Designing an antibody Fv against TonB

The target is the energy transducer TonB from Allochromatium.

Target sequence: MTALQRAIARHQHYPAGARRHGQTGVATLAFVIESDGRLSQIRLAQSSGHASLDQAALQALARLGRFDPIPKSIGRSRWSLRIPIRFDLK

Starting heavy chain (HC) and light chain (LC), each numbered sequentially: VH: QVQLVQSGAEVKKPGSSVKVSCKASGGTFSDYVFSWVRQAPGQGLEWMGGIDPEDGETNYAQKFQGRVTITADESTSTAYMELSSLRSEDTAVYYCARYPKDYSPLQFWGQGTLVTVSS VL: DIVMTQSPDSLAVSLGERATINCKSSQSLLNKEDKLNYVAWYQQKPGQPPKLLIYWGKVLQSGVPDRFSGSGSGTDFTLTISSLQAEDVAVYYCQQYLKKRRTFGQGTKVEIK

The two are predicted to dock like this:
């Protein structure tokens, strides 16, 4: 699990209704990391199959809001990324 | 597929009331919060109020408090907005809109209902 | 009630150029508990109902082209169209939904120059 995935997981909440109904899945999100670390253009790239899980994933990324600025040695101004957000029941 | 279908256009006299219906299909009716938004000709959007059909809780914009009543009927999957003591300034297109309870602003919109108030 | 003020009231932009719309709220729209900004952006074309573009300030609604983006936090928010297309000619509204009494901005008309 990457540092970014761990950071997102700390903001992730399992919807109570989804847990009650045994709903699981993986929502794939697309977004941009700006040079200063801000997250932008957050959107759903692939549905988990459940709207509540998809929204929970989008909320987690929006809640995180920022990640580490791009290291100066890399020389990039923006990164477009896709990331899976997993909802599993123990 | 989520759809909101509103009742047809109405012409009303000043001092009367109007009741606009909004029939919902797709999803479970009580999983959504409903809002009513109006738009006078050439003007912007104006939020009027909303209802949570699960517990019947309503909230109204201060401008409409006392004149607007918003209701919902789960058995027919229909939300209603009644505006009383109509004036010419109430001439507008009236929209219903809804969104899932757990998040989000007005995701799904009806086609709009023109209400014309003229003497 | 929370007042939402948009600027400019109208905007003319050449095809393919950037359009920028600002929205300022009279109170912070950041919810302290969940750390989300409760602001949305809508597009309305003549004769049509409004269409949701962006919510929580930066999340794109399904089916919205990625030339649209939202930014800002607290009281200052921006909608950006990175490369204006002919179909983007519309009136754009911001809305707060932090309070149960929702409020819209007055609208910004975007036209092709």
């Amino acid at each position: 699990m990457t540092a970014l995935q761990r950071a997102i997981a700390r903001h992730q909440h399992y919807p109570a209704g989804a847990r009650r109904h045994g709903q699981t899945g993986v929502a794939t999100l697309a977004f941009v990391i700006e040079s200063d670390g801000r997250l932008s253009q957050i959107r759903l790239a692939q549905s988990s199959g459940h709207a509540s899980l998809d929204q929970a994933a989008l909320q987690a990324l929006a809640r995180l809001g920022r990640f580490d600025p791009i290291p100066k040695s890399i020389g990039r101004s923006r990164w477009s990324l896709r990331i899976p957000i997993r909802f599993d029941l123990k | 597929q989520v759809q909101l279908v509103q009742s047809g256009a109405e012409v009303k006299k000043p001092g009367s009331s109007v009741k606009v219906s909004c029939k919902a299909s797709g999803g479970t009716f009580s999983d959504y919060v409903f809002s009513w938004v109006r738009q006078a000709p050439g003007q912007g959007l104006e939020w009027m109020g909303g209802i949570d059909p699960e517990d019947g809780e309503t909230n109204y914009a201060q401008k409409f408090q006392g004149r607007v009543t918003i209701t919902a009927d789960e058995s027919t999957s229909t939300a209603y907005m009644e505006l009383s003591s109509l004036r010419s300034e109430d001439t507008a297109v009236y929209y219903c809109a809804r969104y899932p309870k757990d998040y989000s602003p007005l995701q799904f919109w009806g086609q709009g209902t023109l209400v014309t108030v003229s003497s | 009630d929370i007042v939402m003020t948009q600027s400019p009231d109208s905007l003319a932009v050449s095809l393919g150029e950037r359009a920028t719309i600002n929205c300022k709220s009279s109170q912070s729209l950041l919810n302290k508990e969940d750390k989300l900004n409760y602001v949305a952006w809508y597009q309305q074309k003549p004769g049509q109902p409004p269409k949701l573009l962006i919510y929580w300030g930066k999340v794109l609604q399904s089916g919205v082209p990625d030339r649209f983006s939202g930014s800002g936090s607290g009281t200052d928010f921006t909608l950006t169209i990175s490369s204006l297309q002919a179909e983007d000619v519309a009136v754009y509204y911001c809305q707060q939904y932090l309070k149960k009494r929702r409020t819209f901005g007055q609208g910004t008309k975007v036209e092709i120059k």

Every structure and every change in binding described here is a prediction, not a measurement.

The LC K58Y + LC R101H variant is predicted to leave the antibody far less able to bind TonB. In the starting design, LC K58 in CDR-L2 pairs its backbone with target I42 and hydrogen bonds to the backbone of target L39, while LC R101 in CDR-L3 has no steady contact. The variant cannot be placed reliably, so the cause is unclear. The starting design remains the current lead.

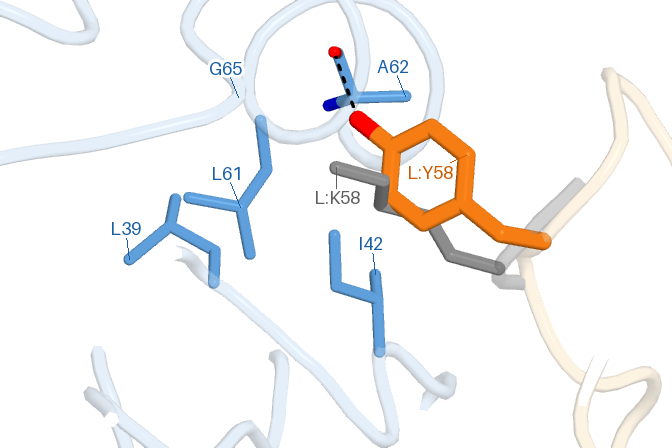
LC K58Y near target L39, I42, L61, A62 and G65, with the old side chain gray, the new one orange and target residues blue. Each close-up shows one of several predicted models, with close polar atoms joined by dashes; the discussion ignores those that don't recur across predictions.

For LC L36K, the forecast is a large loss of affinity. The leucine, in CDR-L1, rests against Q59, A62 and R63 on a target helix. No dependable pose emerges with lysine, but trading a nonpolar side chain for a positive charge beside target R63 is a plausible problem.

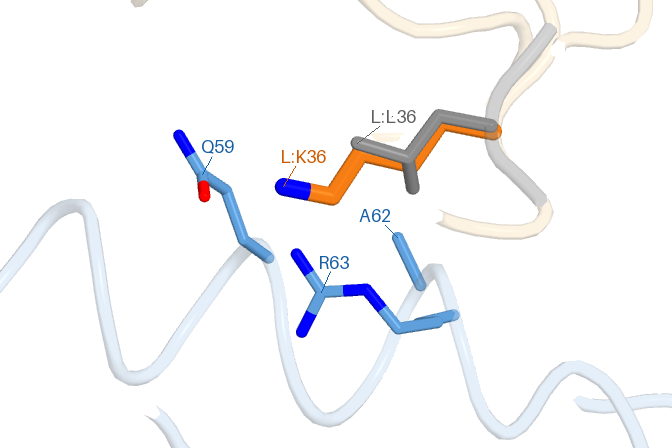
LC L36K laid onto the earlier design's pose, with target Q59, A62 and R63.

Consider HC Y103L + LC K58H. Relative to the current lead, predicted affinity is sharply lowered. The substitutions replace a CDR-H3 tyrosine that lies against target Q55 and the lysine beside target L39 and I42. The modelled complex is too uncertain to show what either new residue does.

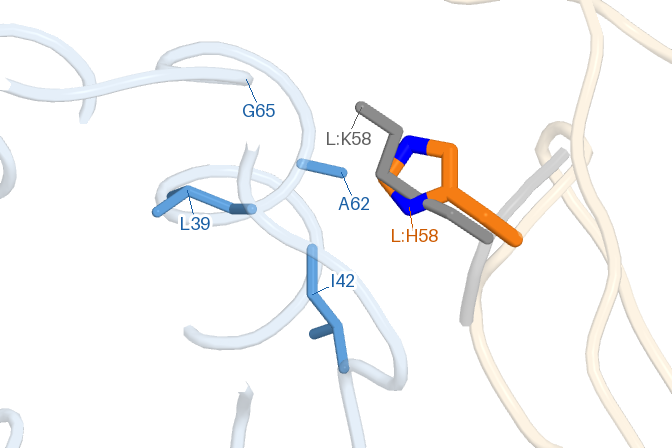
LC K58H with target L39, I42, A62 and G65.

HC Y103Q + LC L36Q + LC L60I makes the modelled interaction much weaker. Two side chains that cover the target helix become polar glutamines. LC L60, a CDR-L2 residue that touches target Q41 and R43 and pairs backbones with I42, branches differently as isoleucine. Lost helix packing could be responsible, though there is no trustworthy pose to check.

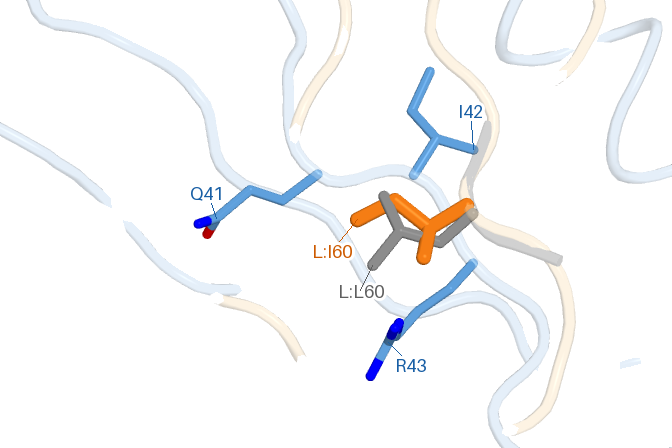
LC L60I with target Q41, I42 and R43.

With HC P100L + LC L60F, binding is expected to improve. The CDR-H3 proline has no lasting contact, whereas leucine reaches target A51 and S52. LC F60 keeps the old leucine's contacts with target Q41, I42 and R43. Elsewhere, HC Y103 picks up target A56, and LC D34 trades a backbone hydrogen bond to target R63 for packing. The added CDR-H3 contact may help, but neither substitution is tested alone. This variant becomes the current lead.

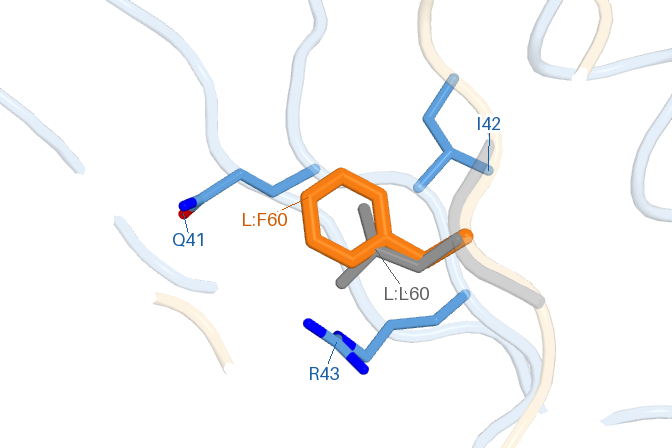
LC L60F with target Q41, I42 and R43.

For predicted binding, LC V59Y is very harmful. This CDR-L2 valine nestles against target I42 and L58, a nonpolar patch where strand meets helix. Tyrosine is probably too large for that space, although its position cannot be modelled with confidence.

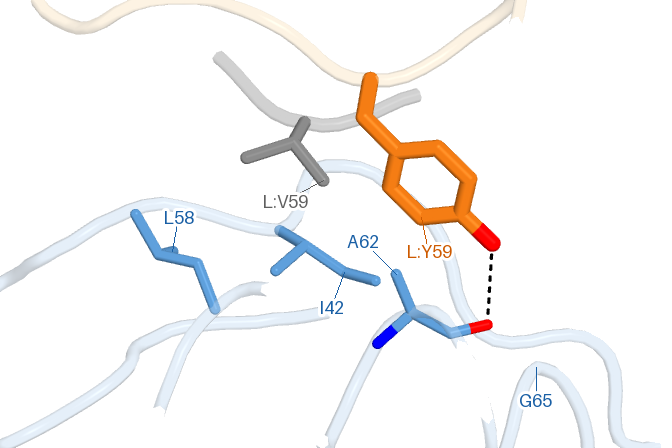
LC V59Y with target I42, L58, A62 and G65.

The HC E54Q + LC L36D + LC F60W variant is predicted to be far less able to bind, and it settles into no reliable pose. HC E54, in CDR-H2, has no regular contact to lose. Aspartate puts a charge where LC L36 covers target A62 and R63, and tryptophan adds bulk beside target Q41 and R43. Either could disturb the fit.

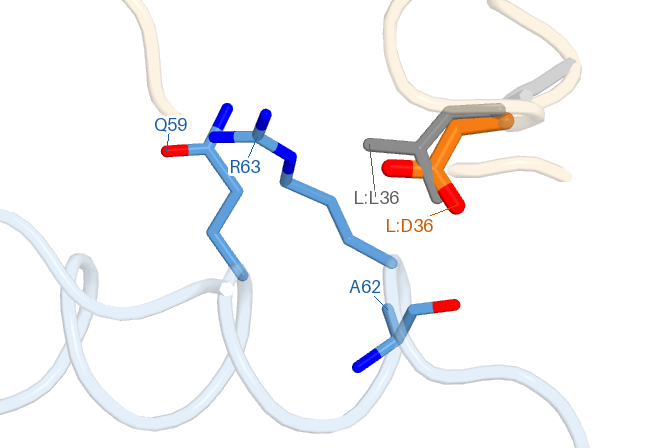
LC L36D laid onto the earlier design's pose, with target Q59, A62 and R63.

For HC D102E + LC D34E + LC K58I, the forecast is a gain in affinity. In CDR-L1, LC D34 only leans on target R63, while the longer glutamate forms a salt bridge with it. LC I58 keeps the backbone pairing and packing with target I42 but gives up the lysine's contacts with target A62, which LC W56 now touches. HC residue 102 only grazes target Q59 in either form. The salt bridge is an appealing explanation, though the substitutions cannot be separated. All three are carried forward in the current lead.

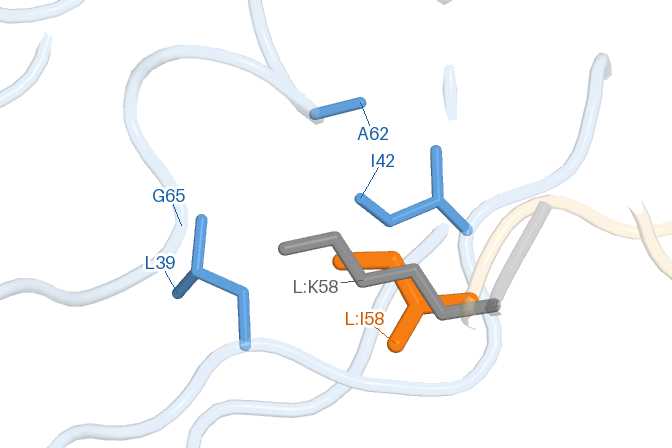
LC K58I with target L39, I42, A62 and G65.

Consider LC K35Q + LC I58K + LC F60L. Computed affinity is lower than that of the current lead. LC position 35 hardly meets the target before or after, and the restored lysine and leucine both keep their backbone bonds to target I42. The losses appear nearby: LC W56 leaves target A62, and LC V64 loses a backbone hydrogen bond to target R43. These side chains may influence how the surrounding segment sits.

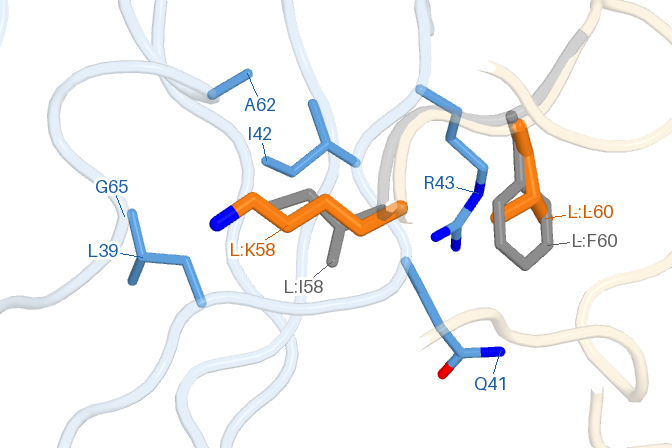
LC I58K + LC F60L with target L39, Q41, I42, R43, A62 and G65.

Relative to the current lead, HC L100Y + LC W56S makes the predicted interaction much weaker. HC residue 100 shifts its contact from target A51 to S52. In CDR-L2, the tryptophan spread across target L58, Q59 and A62 gives way to a serine that hydrogen bonds to Q59. That bond is probably poor compensation for a broad aromatic surface, though the tyrosine may contribute to the loss.

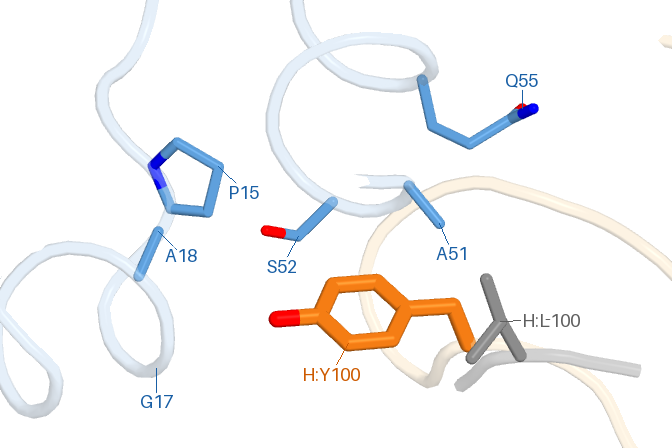
HC L100Y with target P15, G17, A18, A51, S52 and Q55.

With LC F60V, binding is expected to improve. Like phenylalanine, valine touches target Q41 and R43 and pairs backbones with I42. Nearby, target A62 passes from LC W56 to LC I58. The contacts do not explain the gain, but valine favors an extended backbone, which may suit pairing with a target strand. The substitution joins the current lead.

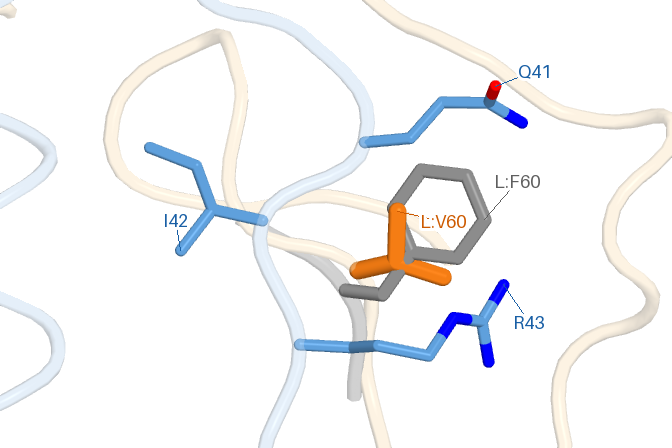
LC F60V with target Q41, I42 and R43.

For modelled binding, LC K35D + LC W56N is harmful. Aspartate at LC position 35 stays at the fringe of target R63 and makes no salt bridge. Asparagine merely brushes target Q59, where tryptophan covers both L58 and Q59, and HC E102 loses a backbone hydrogen bond to that same glutamine. Removing the large ring again looks costly, though again it is not the only change.

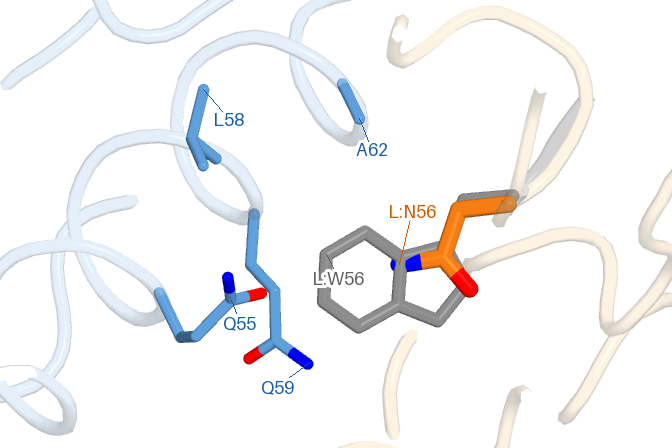
LC W56N with target Q55, L58, Q59 and A62.

The LC I58H + LC V60L variant is predicted to leave the antibody much less able to bind. Histidine adds a hydrogen bond to the backbone of target L39 but lacks isoleucine's contact with target A62. Leucine has the same partners as valine, and both backbone bonds to target I42 survive. Such modest changes do not account for so large a drop, though losing two beta-branched residues could make the paired segment less stable.

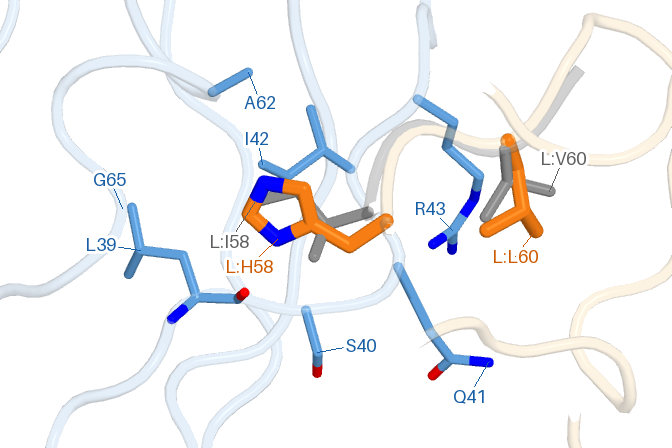
LC I58H + LC V60L with target L39, S40, Q41, I42, R43, A62 and G65.

For LC L36R, the forecast is a steep loss of affinity. Arginine still lies against target Q59 and A62, but where leucine packs against target R63, it brings a second positive charge close. A new contact between LC K35 and target R63 does not make up for it. Repulsion is a likely cause, and it fits the earlier result with lysine.

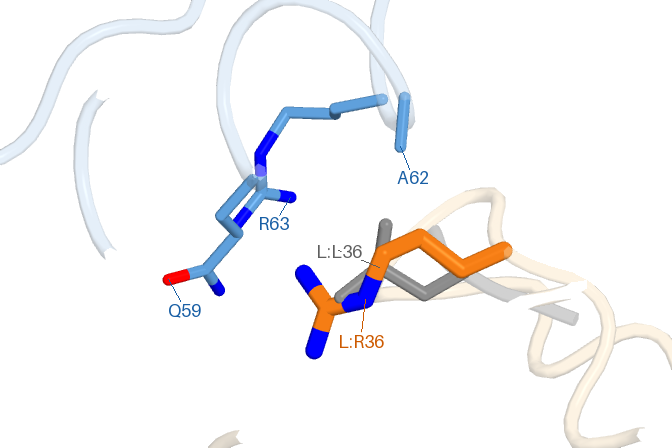
LC L36R with target Q59, A62 and R63.

Consider LC E34D + LC I58K + LC V60L, which restores three starting residues. Predicted affinity falls far below that of the current lead. The shorter aspartate loses both the salt bridge and the backbone hydrogen bond to target R63, while LC positions 58 and 60 keep their partners. Backbone bonds from HC E102 to target Q59 and from LC V64 to target R43 also go, although CDR-H3 gains some packing. This suggests that reaching target R63 matters, without isolating the effect.

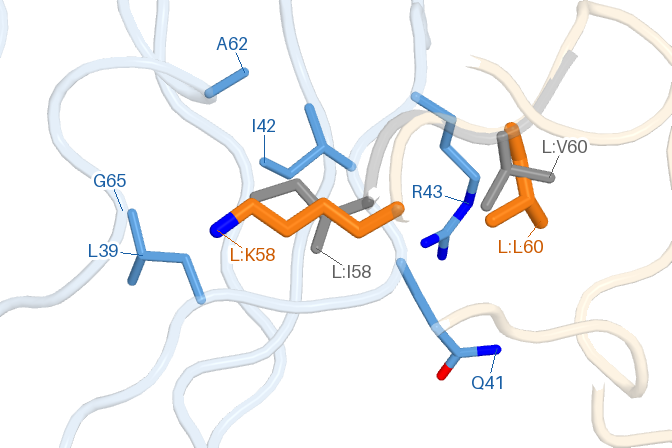
LC I58K + LC V60L with target L39, Q41, I42, R43, A62 and G65.

With HC Y103D + LC E34D + LC L36F, binding is expected to be badly compromised. HC Y103 lies against target Q55 and hydrogen bonds to the backbone of target S52, and aspartate does neither. The salt bridge from LC E34 to target R63 disappears too. Phenylalanine keeps the leucine's partners, though LC I58 slips off target A62. The two aspartates account for the most visible losses, but the ring may also fit less well.

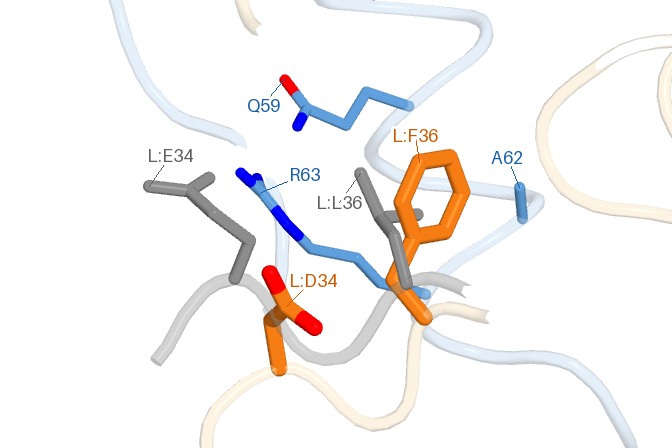
LC L36F + LC E34D with target Q59, A62 and R63.

For computed binding, HC Y103T + LC L36Y is very harmful. Threonine keeps none of the CDR-H3 tyrosine's hold on target S52 and Q55. The new LC tyrosine touches target A62 and R63 but misses Q59, while LC E34 loses its backbone bond to target R63 and LC I58 leaves target A62. One side chain may be too short to reach the helix and the other too bulky to sit neatly on it.

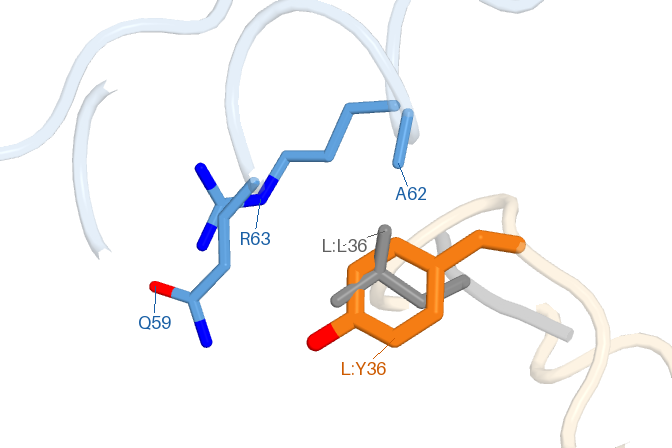
LC L36Y with target Q59, A62 and R63.

The HC Y103H + LC L36N + LC Y55N variant is predicted to bind far less well. Both tyrosines engage target Q55, the framework residue LC Y55 through a hydrogen bond, and neither replacement keeps a steady contact. LC N36 hydrogen bonds to target Q59 and still touches R63, but leaves A62. Although LC W56 gains packing, LC I58 loses its backbone pairing with target I42, so changes along the helix seem to spread to the strand.

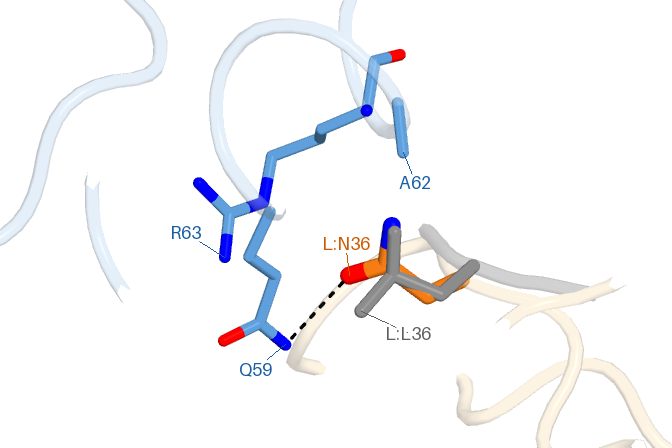
LC L36N with target Q59, A62 and R63.

The best design overall is the one produced by LC F60V. Relative to the start it carries HC P100L + HC D102E + LC D34E + LC K58I + LC L60V. It is predicted to bind far better than the starting design, and its interface is modelled with confidence.

Final sequences: VH: QVQLVQSGAEVKKPGSSVKVSCKASGGTFSDYVFSWVRQAPGQGLEWMGGIDPEDGETNYAQKFQGRVTITADESTSTAYMELSSLRSEDTAVYYCARYLKEYSPLQFWGQGTLVTVSS VL: DIVMTQSPDSLAVSLGERATINCKSSQSLLNKEEKLNYVAWYQQKPGQPPKLLIYWGIVVQSGVPDRFSGSGSGTDFTLTISSLQAEDVAVYYCQQYLKKRRTFGQGTKVEIK

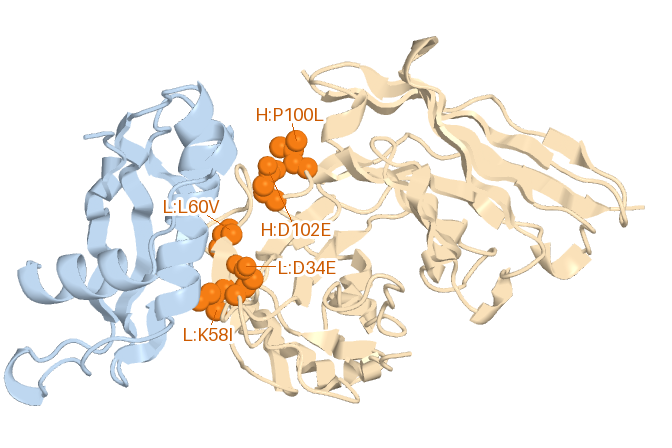
The whole final complex, with the target pale blue, the antibody pale orange and the side chains that differ from the start as orange spheres.

The predictions favor a binder that holds both a strand of TonB and the helix beside it. Along the strand, LC positions 58 and 60 pair their backbones with target I42, and LC V59 sits against target I42 and L58. Compact, beta-branched, nonpolar side chains do best here: isoleucine, valine and valine at LC 58 to 60, though only the gain from valine at 60 is shown on its own. The LC framework adds support through V64, D66, F68 and S69 around target Q41 and R43.

Along the helix, the predictions favor leucine at LC 36, a broad tryptophan at LC 56, and a glutamate at LC 34 long enough to form a salt bridge with target R63. Tyrosines at HC 103 and LC 55 engage target Q55. The case for HC L100 and HC E102 is less clear, since the first has no steady contact in the final complex and the second bonds through its backbone.

The clearest things to avoid are a positive charge at LC 36 and a bulky ring at LC 59. Combined substitutions also argue against rings at LC 58, polar or aromatic replacements at LC 36, and smaller residues at LC 56 or HC 103. Where a substituted residue trades packing for a new hydrogen bond, the variant's predicted binding is worse.